Interviewer: The target is RNA polymerase subunit sigma-24 from Amycolatopsis sp. BJA-103: MKPVFEDFFRVELPRLIVFLVYQGAPSAAAEDAAQEAMVEAYRKWPEITTPRTWVRTVASRAWGRLLGSKGLPGELSNDAPHAAANAGPLEKVLQSEQHRDAIAAIQQLPARQRQVMAWTYDGFRPQEIAQILGITGDDVRANLYKARQTLRKTRGGAL

The starting minibinder is: MLERLFRLIYKFKRGGNIDEVEEELDEVEEEVDEEGDEDDDDADLMRMLIRSLRRMLREAREAQ

This is the structural model for those sequences.
Amino acid sequence: MKPVFEDFFRVELPRLIVFLVYQGAPSAAAEDAAQEAMVEAYRKWPEITTPRTWVRTVASRAWGRLLGSKGLPGELSNDAPHAAANAGPLEKVLQSEQHRDAIAAIQQLPARQRQVMAWTYDGFRPQEIAQILGITGDDVRANLYKARQTLRKTRGGAL
Amino acid sequence: MLERLFRLIYKFKRGGNIDEVEEELDEVEEEVDEEGDEDDDDADLMRMLIRSLRRMLREAREAQ
Repeated sequence: MKPVFEDFFRVELPRLIVFLVYQGAPSAAAEDAAQEAMVEAYRKWPEITTPRTWVRTVASRAWGRLLGSKGLPGELSNDAPHAAANAGPLEKVLQSEQHRDAIAAIQQLPARQRQVMAWTYDGFRPQEIAQILGITGDDVRANLYKARQTLRKTRGGAL
Repeated sequence: MLERLFRLIYKFKRGGNIDEVEEELDEVEEEVDEEGDEDDDDADLMRMLIRSLRRMLREAREAQ
């Protein structure tokens, strides 16, 4: 049985924002894409059967639309991290130097590897990720292996 | 309060009056600030939504 939407929102919004940041979204864009996905999830809540997958898919599409409209980074890049001393969900995660370093390292990976890592960190299993992304389980495992090798070389294997 | 914020965001996205949306957002933000403790996780989530809607409102005004 699904939780009530408000409980789902409280648990999943911070995770969804971080999920997009791992894939390269700036903080304001991640917040905006996550908000869009959650507003749509609220509207369609009775119809959604796999809400964790659903919001991540919708937020990823919203972020993809922002990428497709490239050339307007000034409108989205004026988010001041220092002003976020007023804590938000993302800023609590970013208070840890280990999390900041992990995000930077993952953002350097090829896009498919970042994608697979982001889903994995949110607790999805390789077979689930394969179904969601439309690739084979072996492809998922290969991307995870490559990502972890690269991160080990960069960070001494701590990731 | 969360439901009110979602309805307000939806109203804006459907072409609601920018001044009316901003006025109601101001009221909501005051209530969050009065009710919220600094360590209140719900208040932090609501402030994130408020911040996101204010960015949208600012962009909409600049497009006028």

Designer: All structures and binding outcomes here are computed predictions, not measurements.

Interviewer: Phe6, in the binder's first helix, nestles against the target's Phe5, Phe9, Met38, Val39 and Tyr42. Does F6W compromise recognition?

Designer: Yes, predicted recognition is compromised. No reliable pose emerges, so I can only infer that tryptophan is too bulky for this hydrophobic patch.

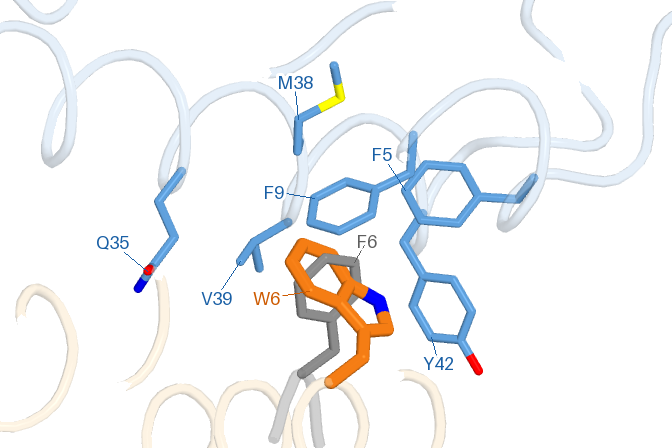
F6W, with the old side chain gray, the new one orange and target residues blue, including Phe5, Phe9 and Tyr42. Only one of the repeated predictions is pictured each time, with dashes for its possible hydrogen bonds; the text goes by what most predictions agree on, which may be fewer bonds.

Interviewer: Arg55, in the binder's third helix, touches target Ala28 and forms salt bridges with Glu31 and Asp32. True or false: R55Y makes a weaker binder.

Designer: True, it is predicted to be far weaker. Tyrosine's placement is uncertain, but losing the positive charge beside those acids is a likely cause.

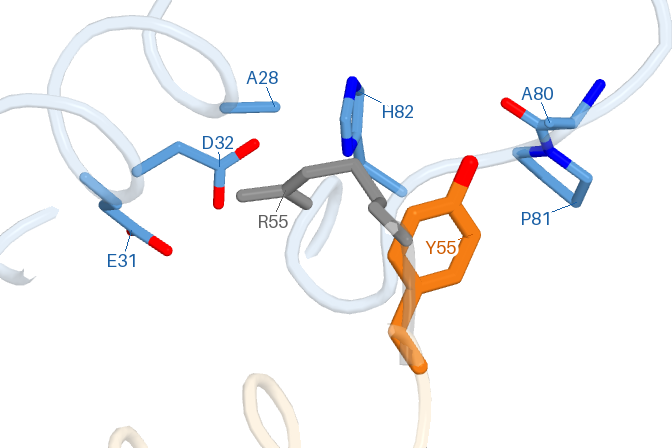
R55Y with target residues including Ala28, Glu31 and Asp32.

Interviewer: Binder Leu2, in the first helix, rests on target Glu6 and Phe9. Briefly: L2R and binding?

Designer: Impairs it, in the prediction. Arginine keeps those contacts but sits near the target's Arg10, which probably repels it. Binder Phe6 also loses target Met38.

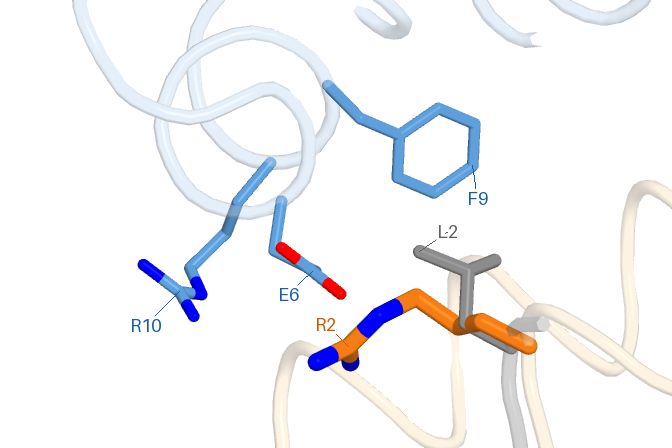
L2R with target Glu6, Phe9 and Arg10.

Interviewer: Binder Glu59, in the third helix, only grazes target Glu75. Does E59R compromise recognition?

Designer: No, predicted recognition improves, and this candidate becomes the current lead. Arg59 forms a salt bridge with target Asp32, so the reversed charge appears to complement that acidic patch.

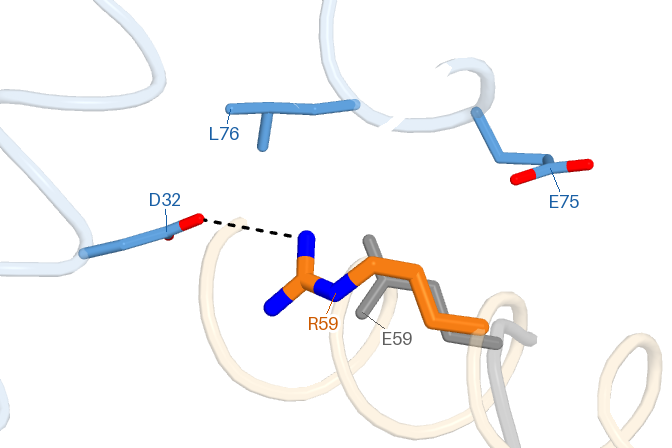
E59R with target Asp32, Glu75 and Leu76.

Interviewer: Back to binder Phe6 in its hydrophobic patch. True or false: F6L weakens the current lead.

Designer: False; predicted binding barely shifts, and phenylalanine stays. Leucine holds target Phe5, Val39 and Tyr42 while giving up Phe9 and Met38. A smaller hydrophobic side chain seems sufficient.

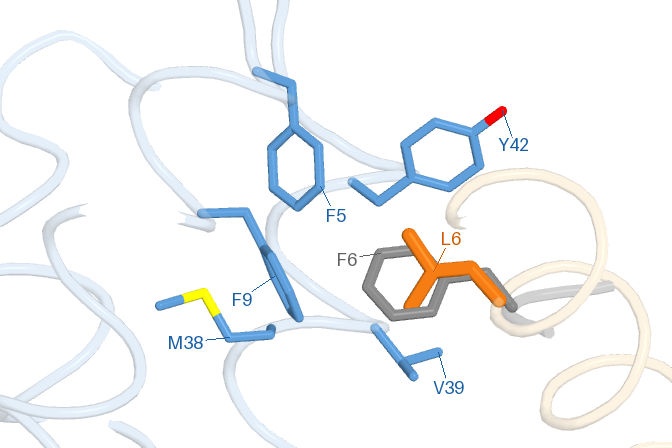
F6L with target Phe5, Phe9, Met38, Val39 and Tyr42.

Interviewer: Binder Ser52, in the third helix, hydrogen-bonds to target Asp32 and Gln35. What does S52I do to binding?

Designer: It is predicted to impair it severely. Isoleucine lies against target Glu31 and Gln35 without those hydrogen bonds, and binder Leu45 loses target Pro14. A branched, nonpolar group probably fits this polar spot poorly.

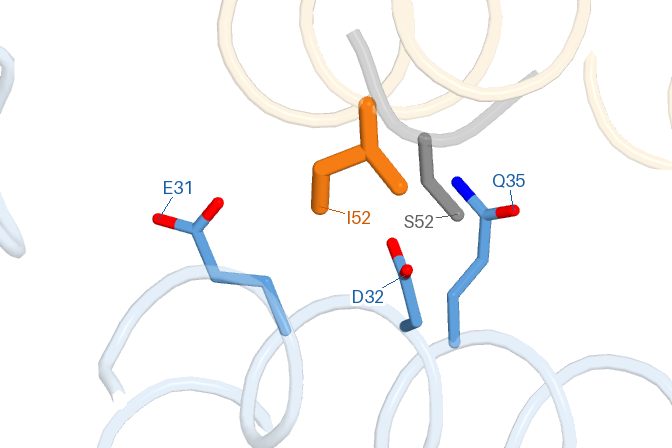
S52I with target Glu31, Asp32 and Gln35.

Interviewer: S52N+E62Y replaces that same serine along with binder Glu62, which has no stable target contact. Does the pair compromise recognition?

Designer: Yes, predicted recognition falls sharply. Asn52 keeps the hydrogen bonds and Tyr62 finds no lasting partner, but binder Arg55 loses its Ala28 packing and Glu31 salt bridge on the target. Extra bulk at 52 may disturb that neighbour, though the substitutions aren't separated.

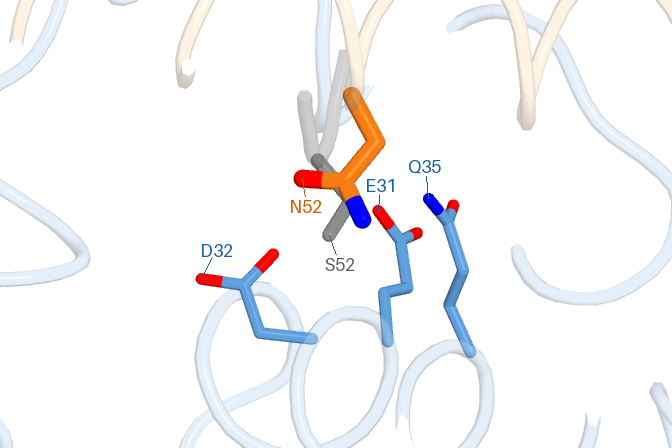
S52N with target Glu31, Asp32 and Gln35.

Interviewer: Binder Asp42, in the third helix, makes a salt bridge with target Arg10. True or false: D42M makes a weaker binder.

Designer: False, it is predicted to be stronger, and D42M joins E59R in the current lead. Methionine lies across target Glu6, Phe9 and Arg10. That broader packing plausibly outweighs the salt bridge, since surface charges are already well satisfied by water.

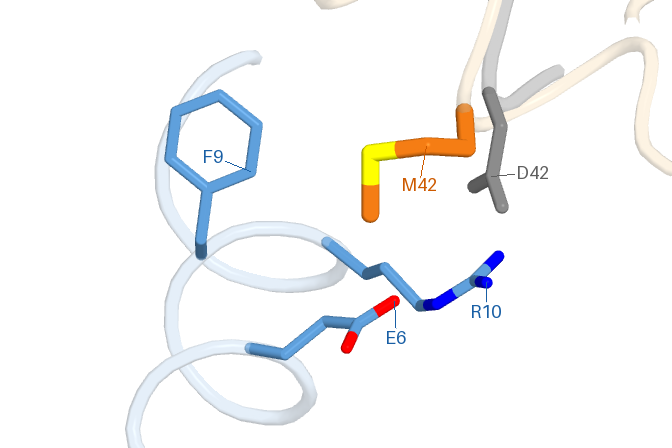
D42M with target Glu6, Phe9 and Arg10.

Interviewer: Binder Lys13, in the first helix, brushes target Gln35 and Glu36, while Ser52 still bonds to target Asp32 and Gln35. Briefly: K13E+S52K and binding?

Designer: Greatly impairs it, as modelled. Glu13 pairs with target Arg43 but nears the like-charged Glu40, and Lys52 pairs with target Asp32. The binder shifts, losing contacts that include its Arg51 bridge to target Glu31. Crowding at 52 would fit again, but K13E may contribute.

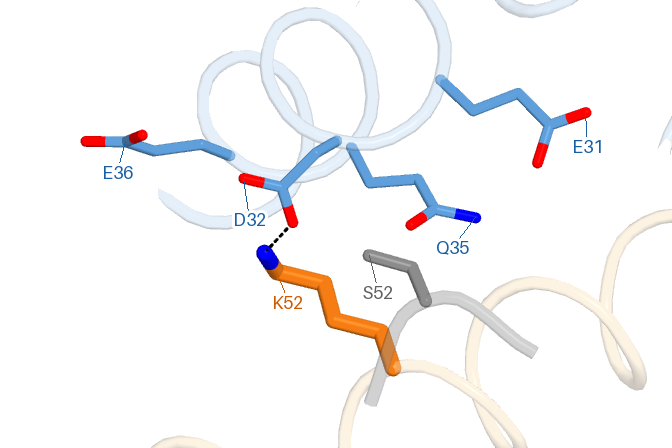
S52K with target Glu31, Asp32, Gln35 and Glu36.

Interviewer: In the third helix, binder Met48 contacts target Leu13, Ile17, Glu31 and Leu90, and binder Arg51 bridges to Glu31. Does M48R+R51Y compromise recognition?

Designer: Yes, heavily, according to the prediction. Arg48 pairs with target Glu31 and Glu91 but leaves Leu13 and Ile17, while Tyr51 meets target His82. The binder's bridges from positions 51 and 55 to Glu31, and from 59 to Asp32, disappear. The new pairs apparently cannot repay the lost packing and charge network.

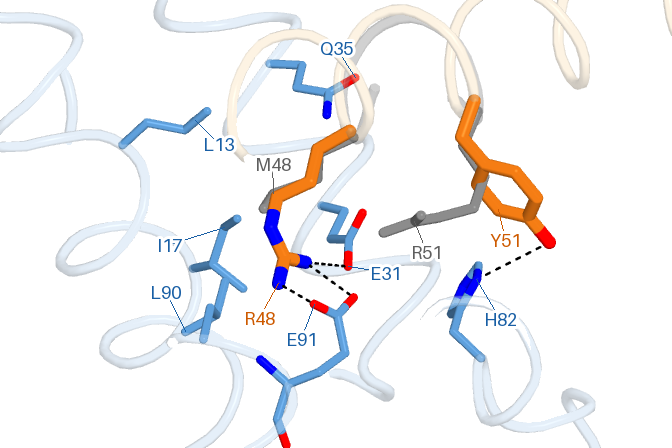
M48R+R51Y with target residues including Leu13, Ile17, Glu31, His82 and Glu91.

Interviewer: Next door, binder Leu49 sits against target Phe9 and Gln35. True or false: L49M weakens binding.

Designer: False; computed binding hardly moves, so leucine stays. Methionine adds contact with target Leu13 and a backbone hydrogen bond with Gln35, while binder Glu3 loses its hydrogen bond to target Tyr42. These changes may cancel.

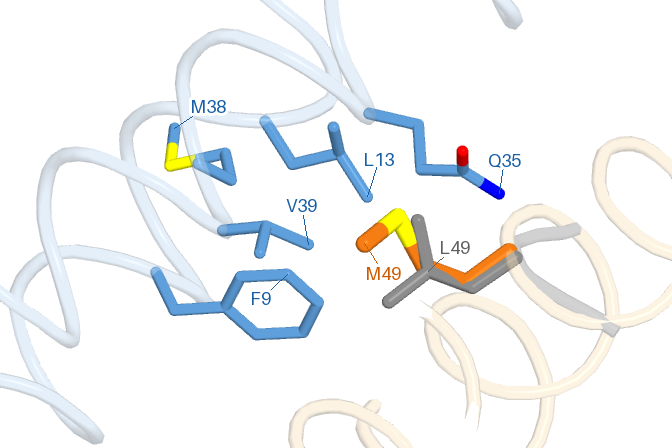
L49M with target residues including Phe9, Leu13 and Gln35.

Interviewer: Binder Tyr10, in the first helix, leans on target Arg43 and hydrogen-bonds to it. Briefly: Y10F and binding?

Designer: Essentially no predicted effect, and tyrosine stays. Phenylalanine keeps the packing without the hydrogen bond, suggesting that the hydroxyl adds little.

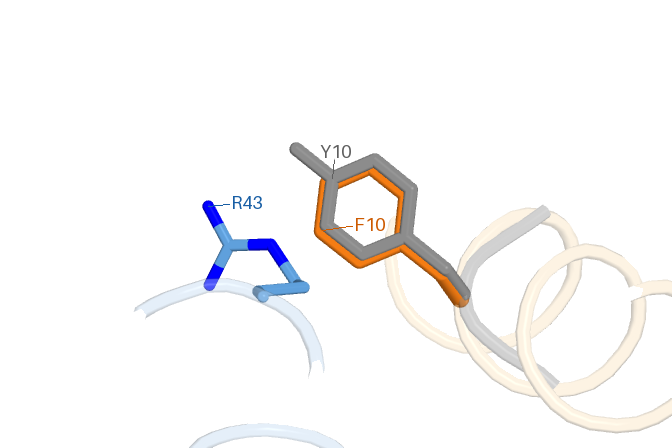
Y10F with target Arg43.

Interviewer: Does Y10W, putting a larger ring in place of that tyrosine, compromise recognition?

Designer: No, predicted recognition is about the same, and the current lead stands. Tryptophan also rests on target Arg43, which seems to accept any of these aromatic faces.

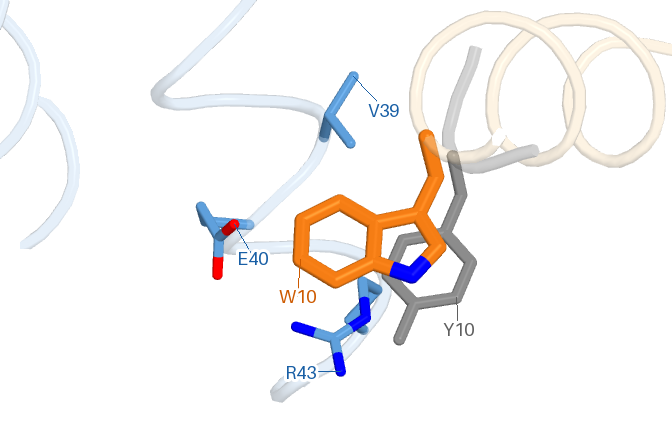
Y10W with target Val39, Glu40 and Arg43.

Interviewer: In the current lead, Leu2 touches target Phe5 and Phe9. True or false: L2E makes a weaker binder.

Designer: True, it is expected to be weaker. Glutamate leaves those rings and sits against the target's similarly charged Glu6, and binder Phe6 again loses target Met38. With both charges faring worse, this position probably prefers a nonpolar residue.

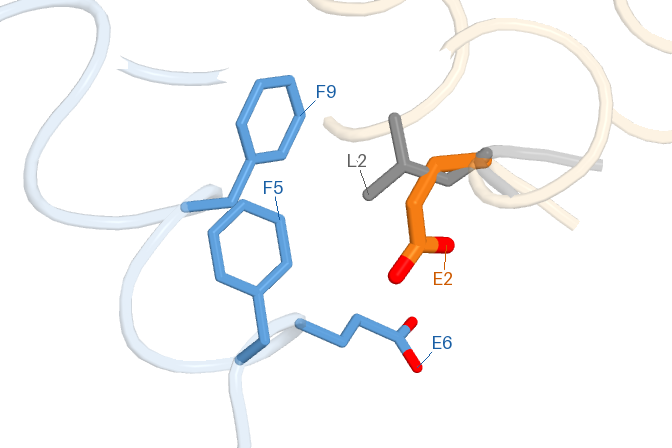
L2E with target Phe5, Glu6 and Phe9.

Interviewer: Binder Arg7, in the first helix, has no consistent partner, while Leu45, in the third, covers target Phe9, Arg10, Leu13 and Pro14. Briefly: R7E+L45M and binding?

Designer: Improves it, in the prediction, and both enter the current lead. Glu7 hydrogen-bonds to target Tyr42 and forms a salt bridge with Arg43, while Met45 keeps leucine's partners. Binder Asp41 gains a bridge to target Lys92, though binder Glu3 loses its Tyr42 hydrogen bond. The new polar contacts may explain the gain, but neither substitution is tested alone.

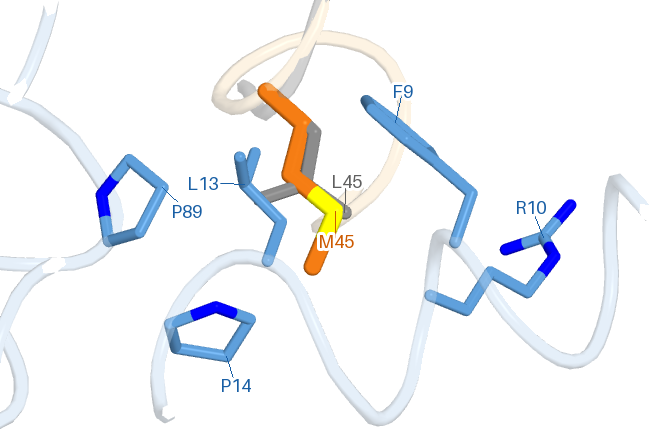
L45M with target Phe9, Arg10, Leu13, Pro14 and Pro89.

Interviewer: Binder Glu3 now simply touches target Tyr42, and Phe6 occupies its usual patch. Does E3K+F6L compromise recognition?

Designer: No, modelled recognition is essentially unaffected, and neither is kept. Lys3 still touches Tyr42, Leu6 again gives up target Phe9 and Met38, and binder Tyr10 picks up target Val39. The charge at position 3 seems unimportant in this setting.

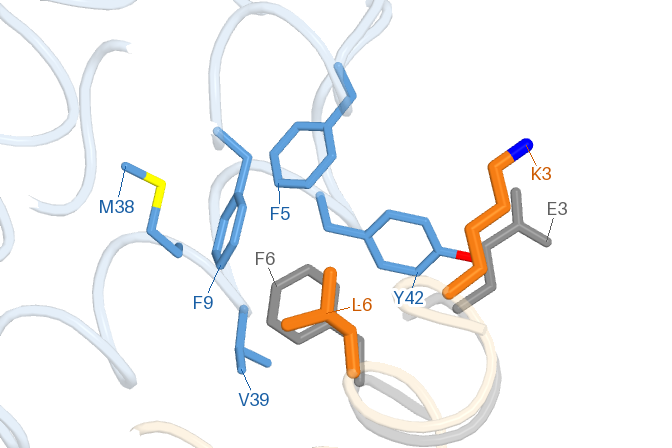
E3K+F6L with target Phe5, Phe9, Met38, Val39 and Tyr42.

Interviewer: Binder Arg58, in the third helix, makes no persistent contact with the target. True or false: R58A weakens binding.

Designer: False; predicted binding barely changes, and arginine stays. Alanine has no regular partner either, consistent with a position outside the interface.

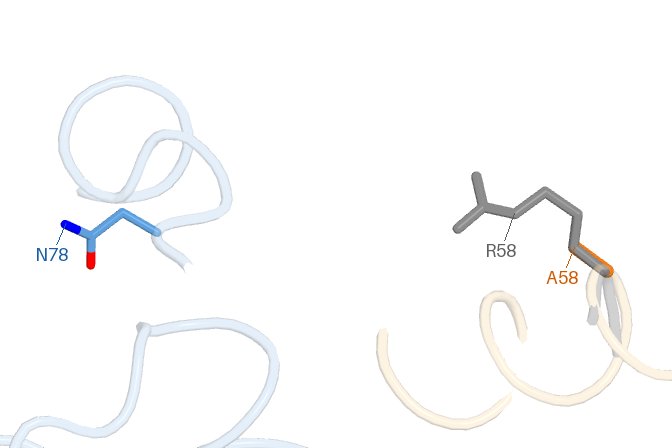
R58A with target Asn78.

Interviewer: Which candidate is best overall?

Designer: The one carrying R7E+D42M+L45M+E59R, which has a confidently modelled interface and is predicted to bind far better than the start: MLERLFELIYKFKRGGNIDEVEEELDEVEEEVDEEGDEDDDMADMMRMLIRSLRRMLRRAREAQ

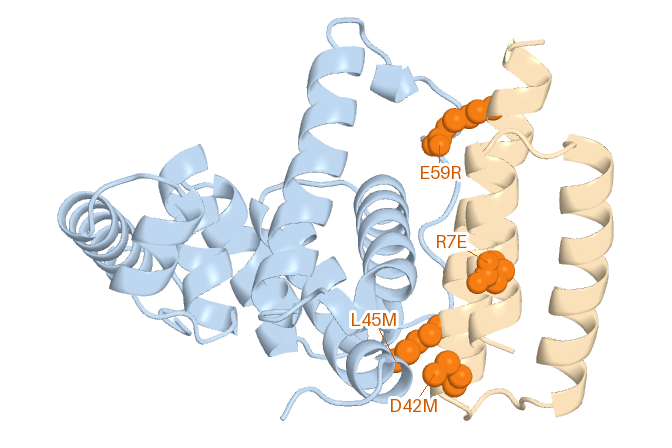
The whole final complex, with the target pale blue, the binder pale orange and the side chains changed by R7E+D42M+L45M+E59R as orange spheres.

Interviewer: What does this target want from a binder?

Designer: The predictions favor a hydrophobic centre flanked by complementary charges. Binder Leu2, Phe6, Met42, Met45 and Leu49 gather around target Phe9, with Met48 on target Leu13. Leucine is tolerated at 6, and methionine at 49.

The target's Glu31 and Asp32 favor arginines at binder positions 51, 55 and 59, alongside a small Ser52 that hydrogen-bonds to target Asp32 and Gln35. Target Arg43 is met by binder Glu7 and an aromatic ring at 10, and target Lys92 by binder Asp41 and Asp44, though those aspartates are never varied.

The predictions argue against a charge at binder position 2, tryptophan at 6, tyrosine at 55 and the M48R+R51Y pair. They also favor leaving Ser52 alone: every candidate with a larger residue there, singly or with another substitution, fares far worse.